# A helical minibinder for a Synechococcus protein

The surface covered by the starting binder lies near the target's N-terminus: a helix rich in leucine and alanine, preceded by a loop bearing tryptophan and lysine. The target is a formylmethanofuran dehydrogenase subunit E domain-containing protein from an unclassified Synechococcus.

Target sequence: MRKRWVLKPQQLPLLWMAIQLAVGIPALAHPSSSANPPAALEAATQRVTEIHGGAGPWAVVGYRMGMRALKELGLASPLPPTSPSRFVVEVIHESPLQIPFACIVDGLHAATGASLGKLNLKLVEVDSLDKMRSVVIHRETGKRVEFQVLPGFIAKYRELPPERLMAAGQEVLQMADEALFRLTIRP

Starting binder, 87 residues: GEKEKLIDRLFDKLARAYNNALRKENAYDRAVQDLVDLMEEGGDDEDYRKRFKKLFAAVAEAYKIAERAREALAAVIVELLRVLLSD

Backbone model:
């Protein structure tokens, strides 16, 4: 058999480091905390988990609605926990009072900082899914953003076993807004 | 021989692609840190909102640039592995 060529001493470590960086594994390729997915996606997962106890698809879509509403209202998105603007946002989630539909309200809380104790977060019962909507209002301007989760989202995520919820939440975090909900802005 | 020279050239290409991707990843990390620092300062006025929007856009742009650099690096790795595994 012909002798195979032998890599130079510096070539194998370079190839190893390059593979690590290309696949987004941060520890050996780069000593700093380089994130993949982006740090913003990881922070979103953490914020939703802190409020809801798990970043499932329904809480995550609520977070995404809150994020989008804040942008449309001209506010920081997400709101920093210390932002005084957390008092000028009003959030209303109208849904059947059932899991998983009510879970959307915790995602809205995680993004906006609106809360039951601040009296600016409400969960309101409606009798059917076609009436489900989320509303975010800027109390000072009166501008409001209304959201309806798309039927395709409902069909895909309505009946998930508990072990699939984390993976589904990560799917939703990476989907475009247009795949999740439609929105209406009202004066 | 000829194959050994090609392997050496591809490792030079790999080093350049790796260093470029590393620089872009570091720029992304700095953009993220700038946004986090602003969030920790806090605020709620128009100046805060403008700064936040600017830094958020910078994070999104830096991510896109880093992603393209990682894709280019991956292409060099595939090319190199194909040559290393060929007879």

None of these binders has been made or assayed, and both structures and outcomes are computed. Each mutant carries edits to the best binder so far, the incumbent, and is compared with it.

## Binder helix 1 and its surroundings

What happens with D to N at position 8 and A to W at position 21?

Prediction: The pair is expected to reduce affinity. In the incumbent, D8 forms a salt bridge with target K8 and a hydrogen bond with target Q11, while A21 rests against target L21. Losing the charge or adding bulk could hurt, but the mutant cannot be placed reliably.

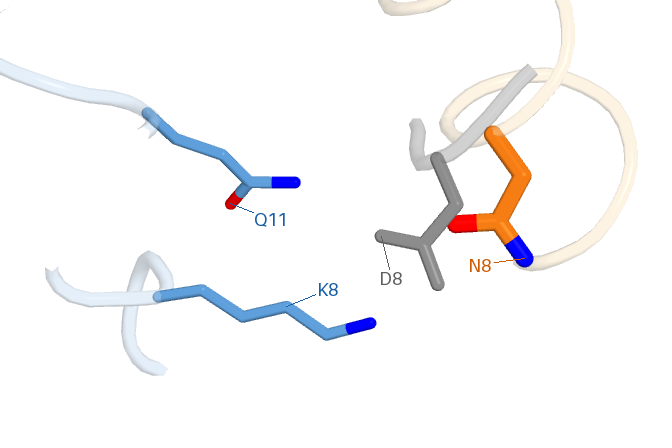
D (gray) to N (orange) at position 8, overlaid on the incumbent's pose, with target K8 and Q11 in blue. Only one of the repeated predictions is pictured each time, with dashes for its possible hydrogen bonds; the discussion ignores those that don't recur across predictions.

What about L to Q at position 22 with N to T at position 26?

Prediction: Expected affinity hardly changes, so the incumbent stays. The binder shifts, and its Q22 settles against target L21, which the leucine only grazes. Position 26 has no lasting contact either way.

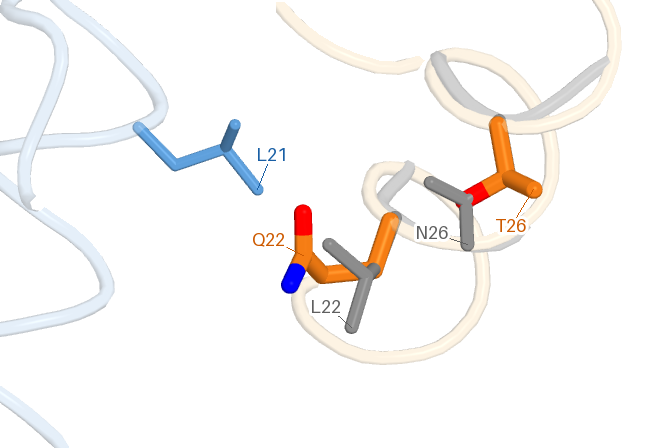
L to Q at position 22 and N to T at position 26, with target L21.

How does N to S at position 26 fare alongside Y to T at position 63?

Prediction: Affinity is expected to hold steady. Neither position engages the target consistently, before or after. A shift brings binder L22 against target L21 and binder R70 against target A22, without evident benefit.

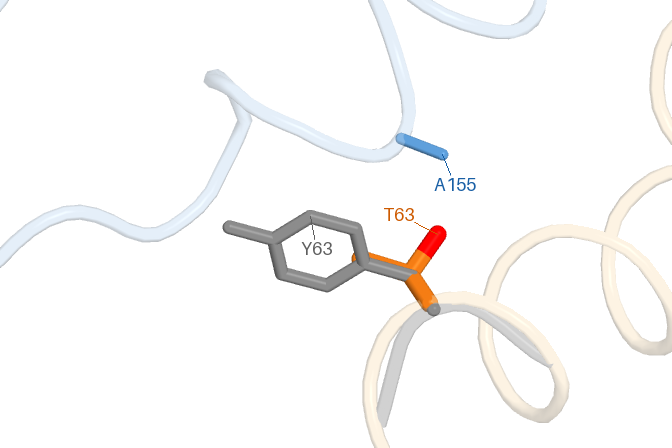
Y to T at position 63, with target A155.

What follows from A to I at position 21 and Y to L at position 28?

Prediction: Reduced affinity is expected. The incumbent's A21 meets target L21, while its Y28 has no stable partner. Both larger replacements for A21 appear in poorer mutants, suggesting limited room, though neither comes alone or yields a trustworthy pose.

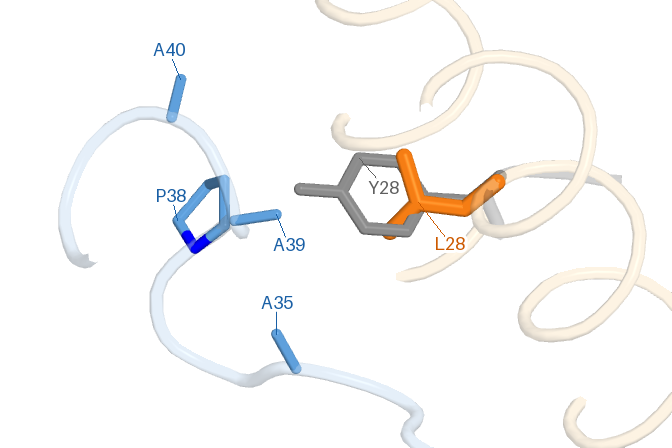
Y to L at position 28, overlaid on the incumbent's pose, with target A35, P38, A39 and A40.

What do K to Y at position 3 and E to F at position 4 do?

Prediction: They are expected to leave affinity about the same. Both original side chains lie against target W5. The mutant's placement is uncertain, so whether the new rings do likewise is unknown.

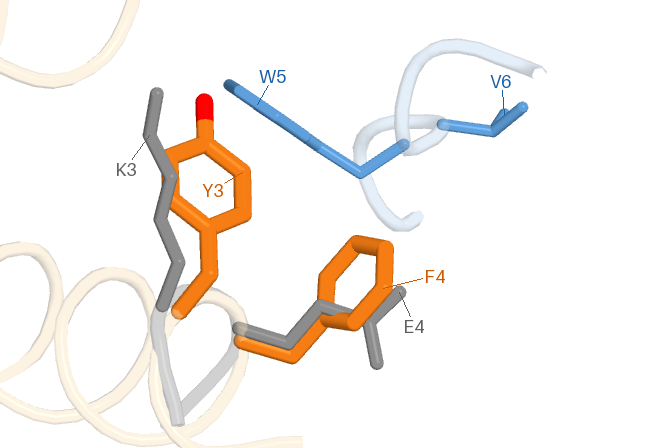
K to Y at position 3 and E to F at position 4, overlaid on the incumbent's pose, with target W5 and V6.

And E to K at position 4 with D to S at position 29?

Prediction: No real change in affinity is expected. The pose moves, position 4 trades its contact with target W5 for a brush with target V6, and position 29 loses a faint touch on target H30. Binder E4 therefore seems dispensable.

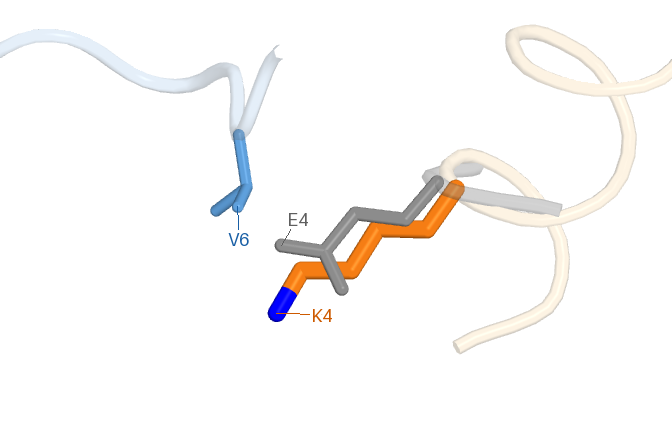
E to K at position 4, with target V6.

## Along both binder helices

What comes of F to Y at position 52 and A to L at position 60?

Prediction: These edits are expected to enhance affinity, and the mutant becomes the incumbent. Neither old residue holds a steady contact. In a shifted pose, Y52 lies against target D130 and hydrogen-bonds to target Q148, while L60 reaches target A155. Binder L35, M39 and F56 also gain contacts with target P151, R182 and L129, respectively. The added hydroxyl and longer nonpolar side chain plausibly help engage this second patch, though their shares cannot be separated.

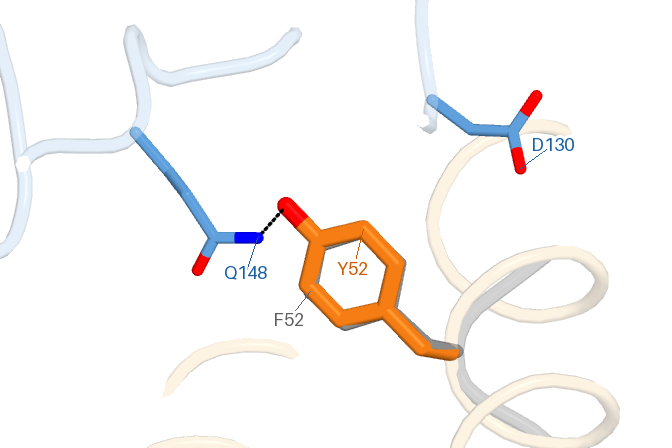
F to Y at position 52, with target D130 and Q148.

What is the effect of F to N at position 11 and R to W at position 70?

Prediction: A large reduction in affinity is expected. The incumbent's F11 sits against target L7 and Q11, whereas its R70 only skims target L21, A22 and G24. No dependable pose emerges for the mutant. Replacing a nonpolar ring with a small amide is a likely cost, but the tryptophan may contribute.

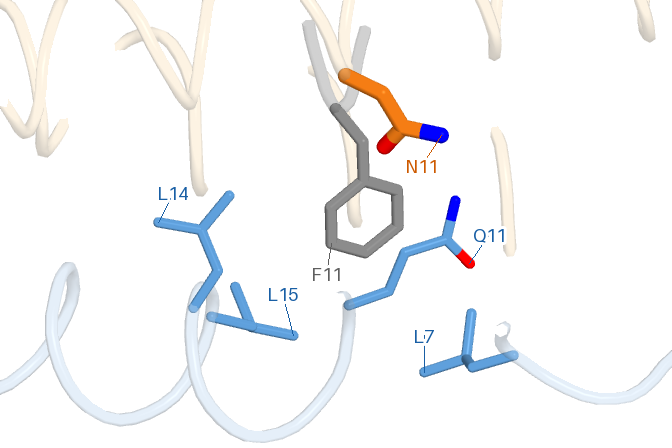
F to N at position 11, overlaid on the incumbent's pose, with target L7, Q11, L14 and L15.

How do L to H at position 35 and V to S at position 36 fare?

Prediction: They are expected to enhance affinity greatly, and both are carried forward. Binder H35 rests on target P151 as the leucine does, while position 36 gives up a marginal contact with target R182. More polar side chains may suit these positions, but the contacts do not explain so large a gain.

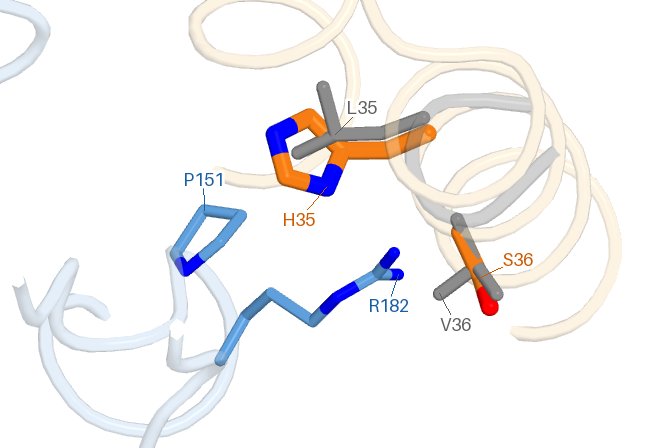
L to H at position 35 and V to S at position 36, with target P151 and R182.

## Binder helix 2 and its surroundings

What happens with F to Y at position 56 and L to A at position 81?

Prediction: This mutant is expected to reduce affinity sharply. Either ring at position 56 contacts target L129, D130, P151 and I154, while position 81 loses a light touch on target L15. The hydroxyl may be costly to bury among mostly nonpolar neighbours, or the leucine may matter more than its contact suggests.

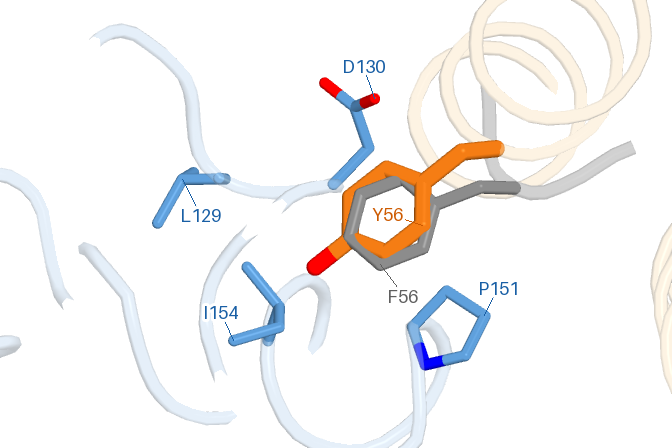
F to Y at position 56, with target L129, D130, P151 and I154.

What about E to G at position 40 with R to P at position 49?

Prediction: Expected affinity stays level, and the edits are set aside. Binder E40 merely grazes target R182, and R49 and both replacements lack stable target contacts. Glycine and proline often destabilize helices, yet no penalty shows here.

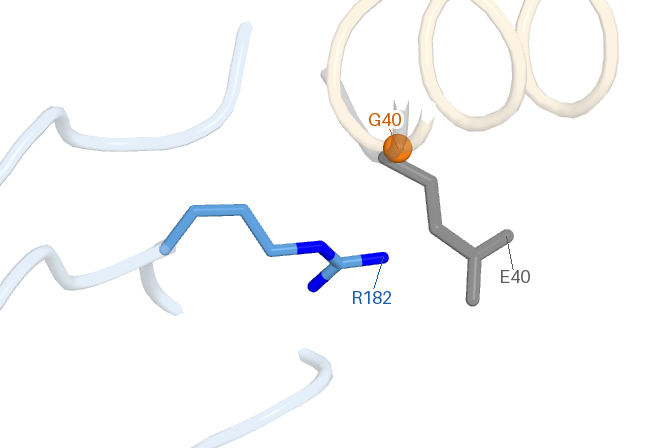
E to G at position 40, with target R182.

What follows from I to M at position 7 and L to F at position 60?

Prediction: Greatly reduced affinity is expected. Position 7 stays against target W5. Position 60 keeps target I154 and A155 but exchanges target P151 for R158. The rigid ring may fit less well than leucine, though a cost from methionine cannot be excluded.

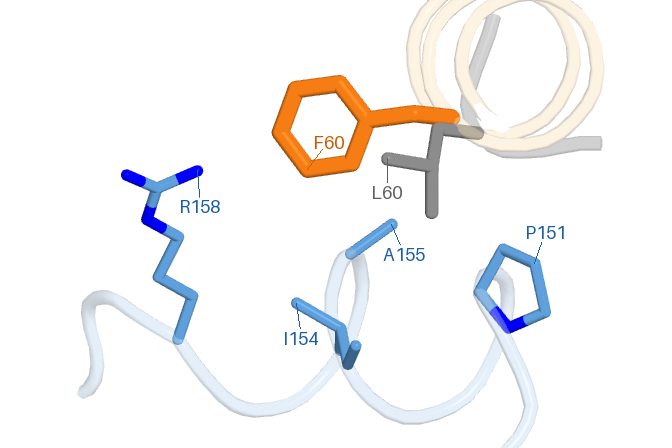
L to F at position 60, with target P151, I154, A155 and R158.

And L to A at position 60 with L to I at position 84?

Prediction: The pair is expected to reduce affinity steeply. Position 84 still meets target W5, but A60 loses target P151 and I154 and scarcely reaches target A155. Binder K53 and F56 also let go of target D130. Alanine is probably too short, consistent with leucine being the best fit of the three residues tried here.

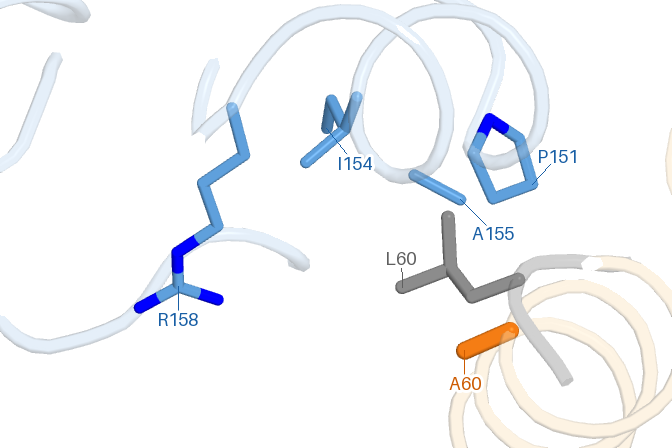
L to A at position 60, with target P151, I154, A155 and R158.

What do E to F at position 40 and R to K at position 51 do?

Prediction: Affinity is expected to remain much the same, so the incumbent stands. Like the glutamate, binder F40 only brushes target R182, and position 51 has no consistent target partner in either form.

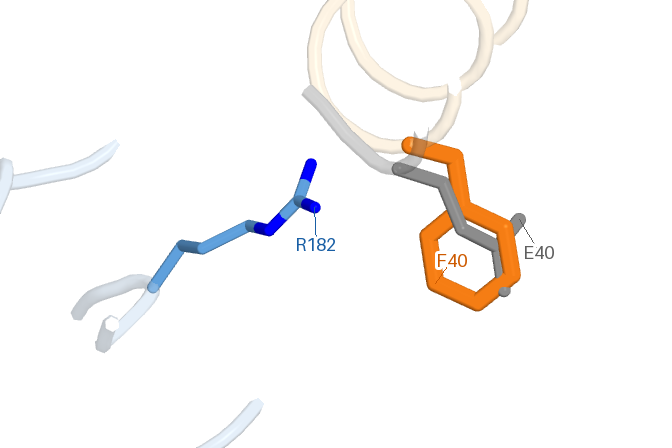
E to F at position 40, with target R182.

## Around the target's helices

What comes of D to Y at position 8 and L to W at position 73?

Prediction: Together they are expected to reduce affinity severely. Binder Y8 touches target Q11 but loses the hydrogen bond to it and the salt bridge to target K8. Position 73 keeps target L21 and A22 while swapping target A18 for I25. As the pose moves, binder I77 gains target A22, but binder I7 leaves target W5 and binder F11 leaves target L7 and Q11. Lost charge, added bulk or both may unseat that end of helix 1.

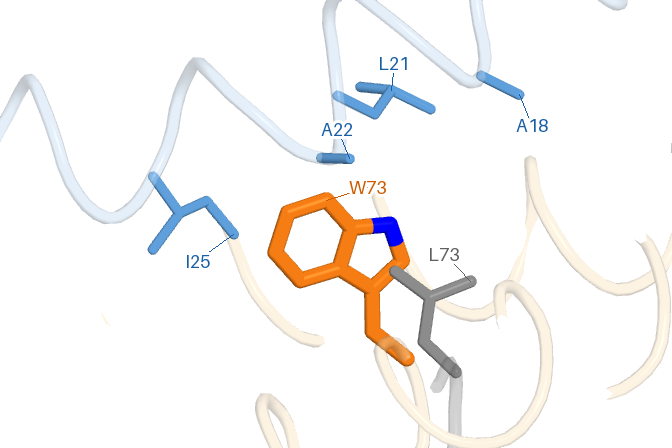
L to W at position 73, with target A18, L21, A22 and I25.

What is the effect of E to R at position 25 and Y to F at position 63?

Prediction: Enhanced affinity is expected, making this mutant the incumbent. Binder R25 reaches target P26, whereas the glutamate has no lasting contact. Either ring at position 63 lies against target A155 and K156. Binder R70 now rests on target A22 and hydrogen-bonds to its backbone. These added contacts may explain the gain, although neither edit is isolated.

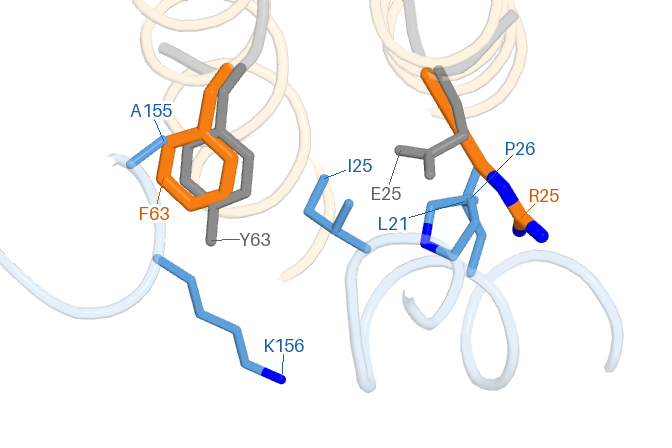
E to R at position 25 and Y to F at position 63, with target L21, I25, P26, A155 and K156.

## The whole interface

The best design carries the new residues R25, H35, S36, Y52, L60 and F63, which together are expected to enhance affinity greatly over the start. Its interface is modelled with confidence.

Final binder: GEKEKLIDRLFDKLARAYNNALRKRNAYDRAVQDHSDLMEEGGDDEDYRKRYKKLFAAVLEAFKIAERAREALAAVIVELLRVLLSD

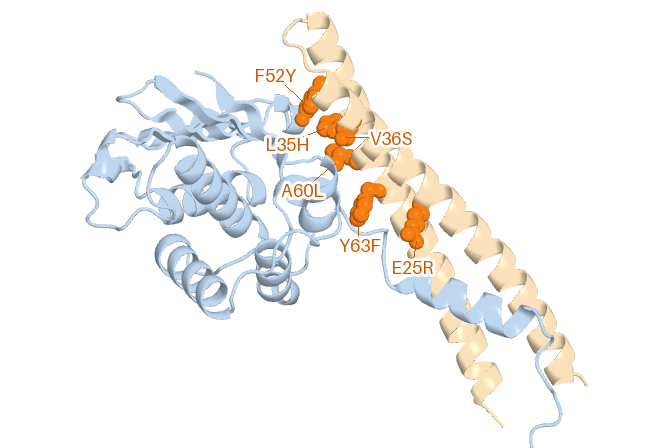
The final complex, with the target pale blue, the binder pale orange and side chains that differ from the start as orange spheres.

The predictions favor a binder that covers two patches. On the N-terminal patch, they favor keeping large hydrophobic side chains against the target helix (binder F11, L14, Y18, L73 and I77), with a small A21 beside them. Binder I7 and L84 cover target W5, and the acidic binder D8 pairs with target K8. Binder arginines R25 and R70 reach target P26 and A22, respectively.

On the second patch, they favor a hydrogen-bonding binder Y52 facing target Q148, and nonpolar binder F56, L60 and F63 across target L129, P151, I154 and A155. The polar binder pair H35 and S36 is also favored, with the serine hydrogen-bonding to target R182 in the final model.

The predictions argue against losing the charge at binder position 8 or the ring at 11, enlarging 21 or 73, adding a hydroxyl at 56, and replacing L60 with alanine or phenylalanine. Each of these cautions is an inference from paired edits.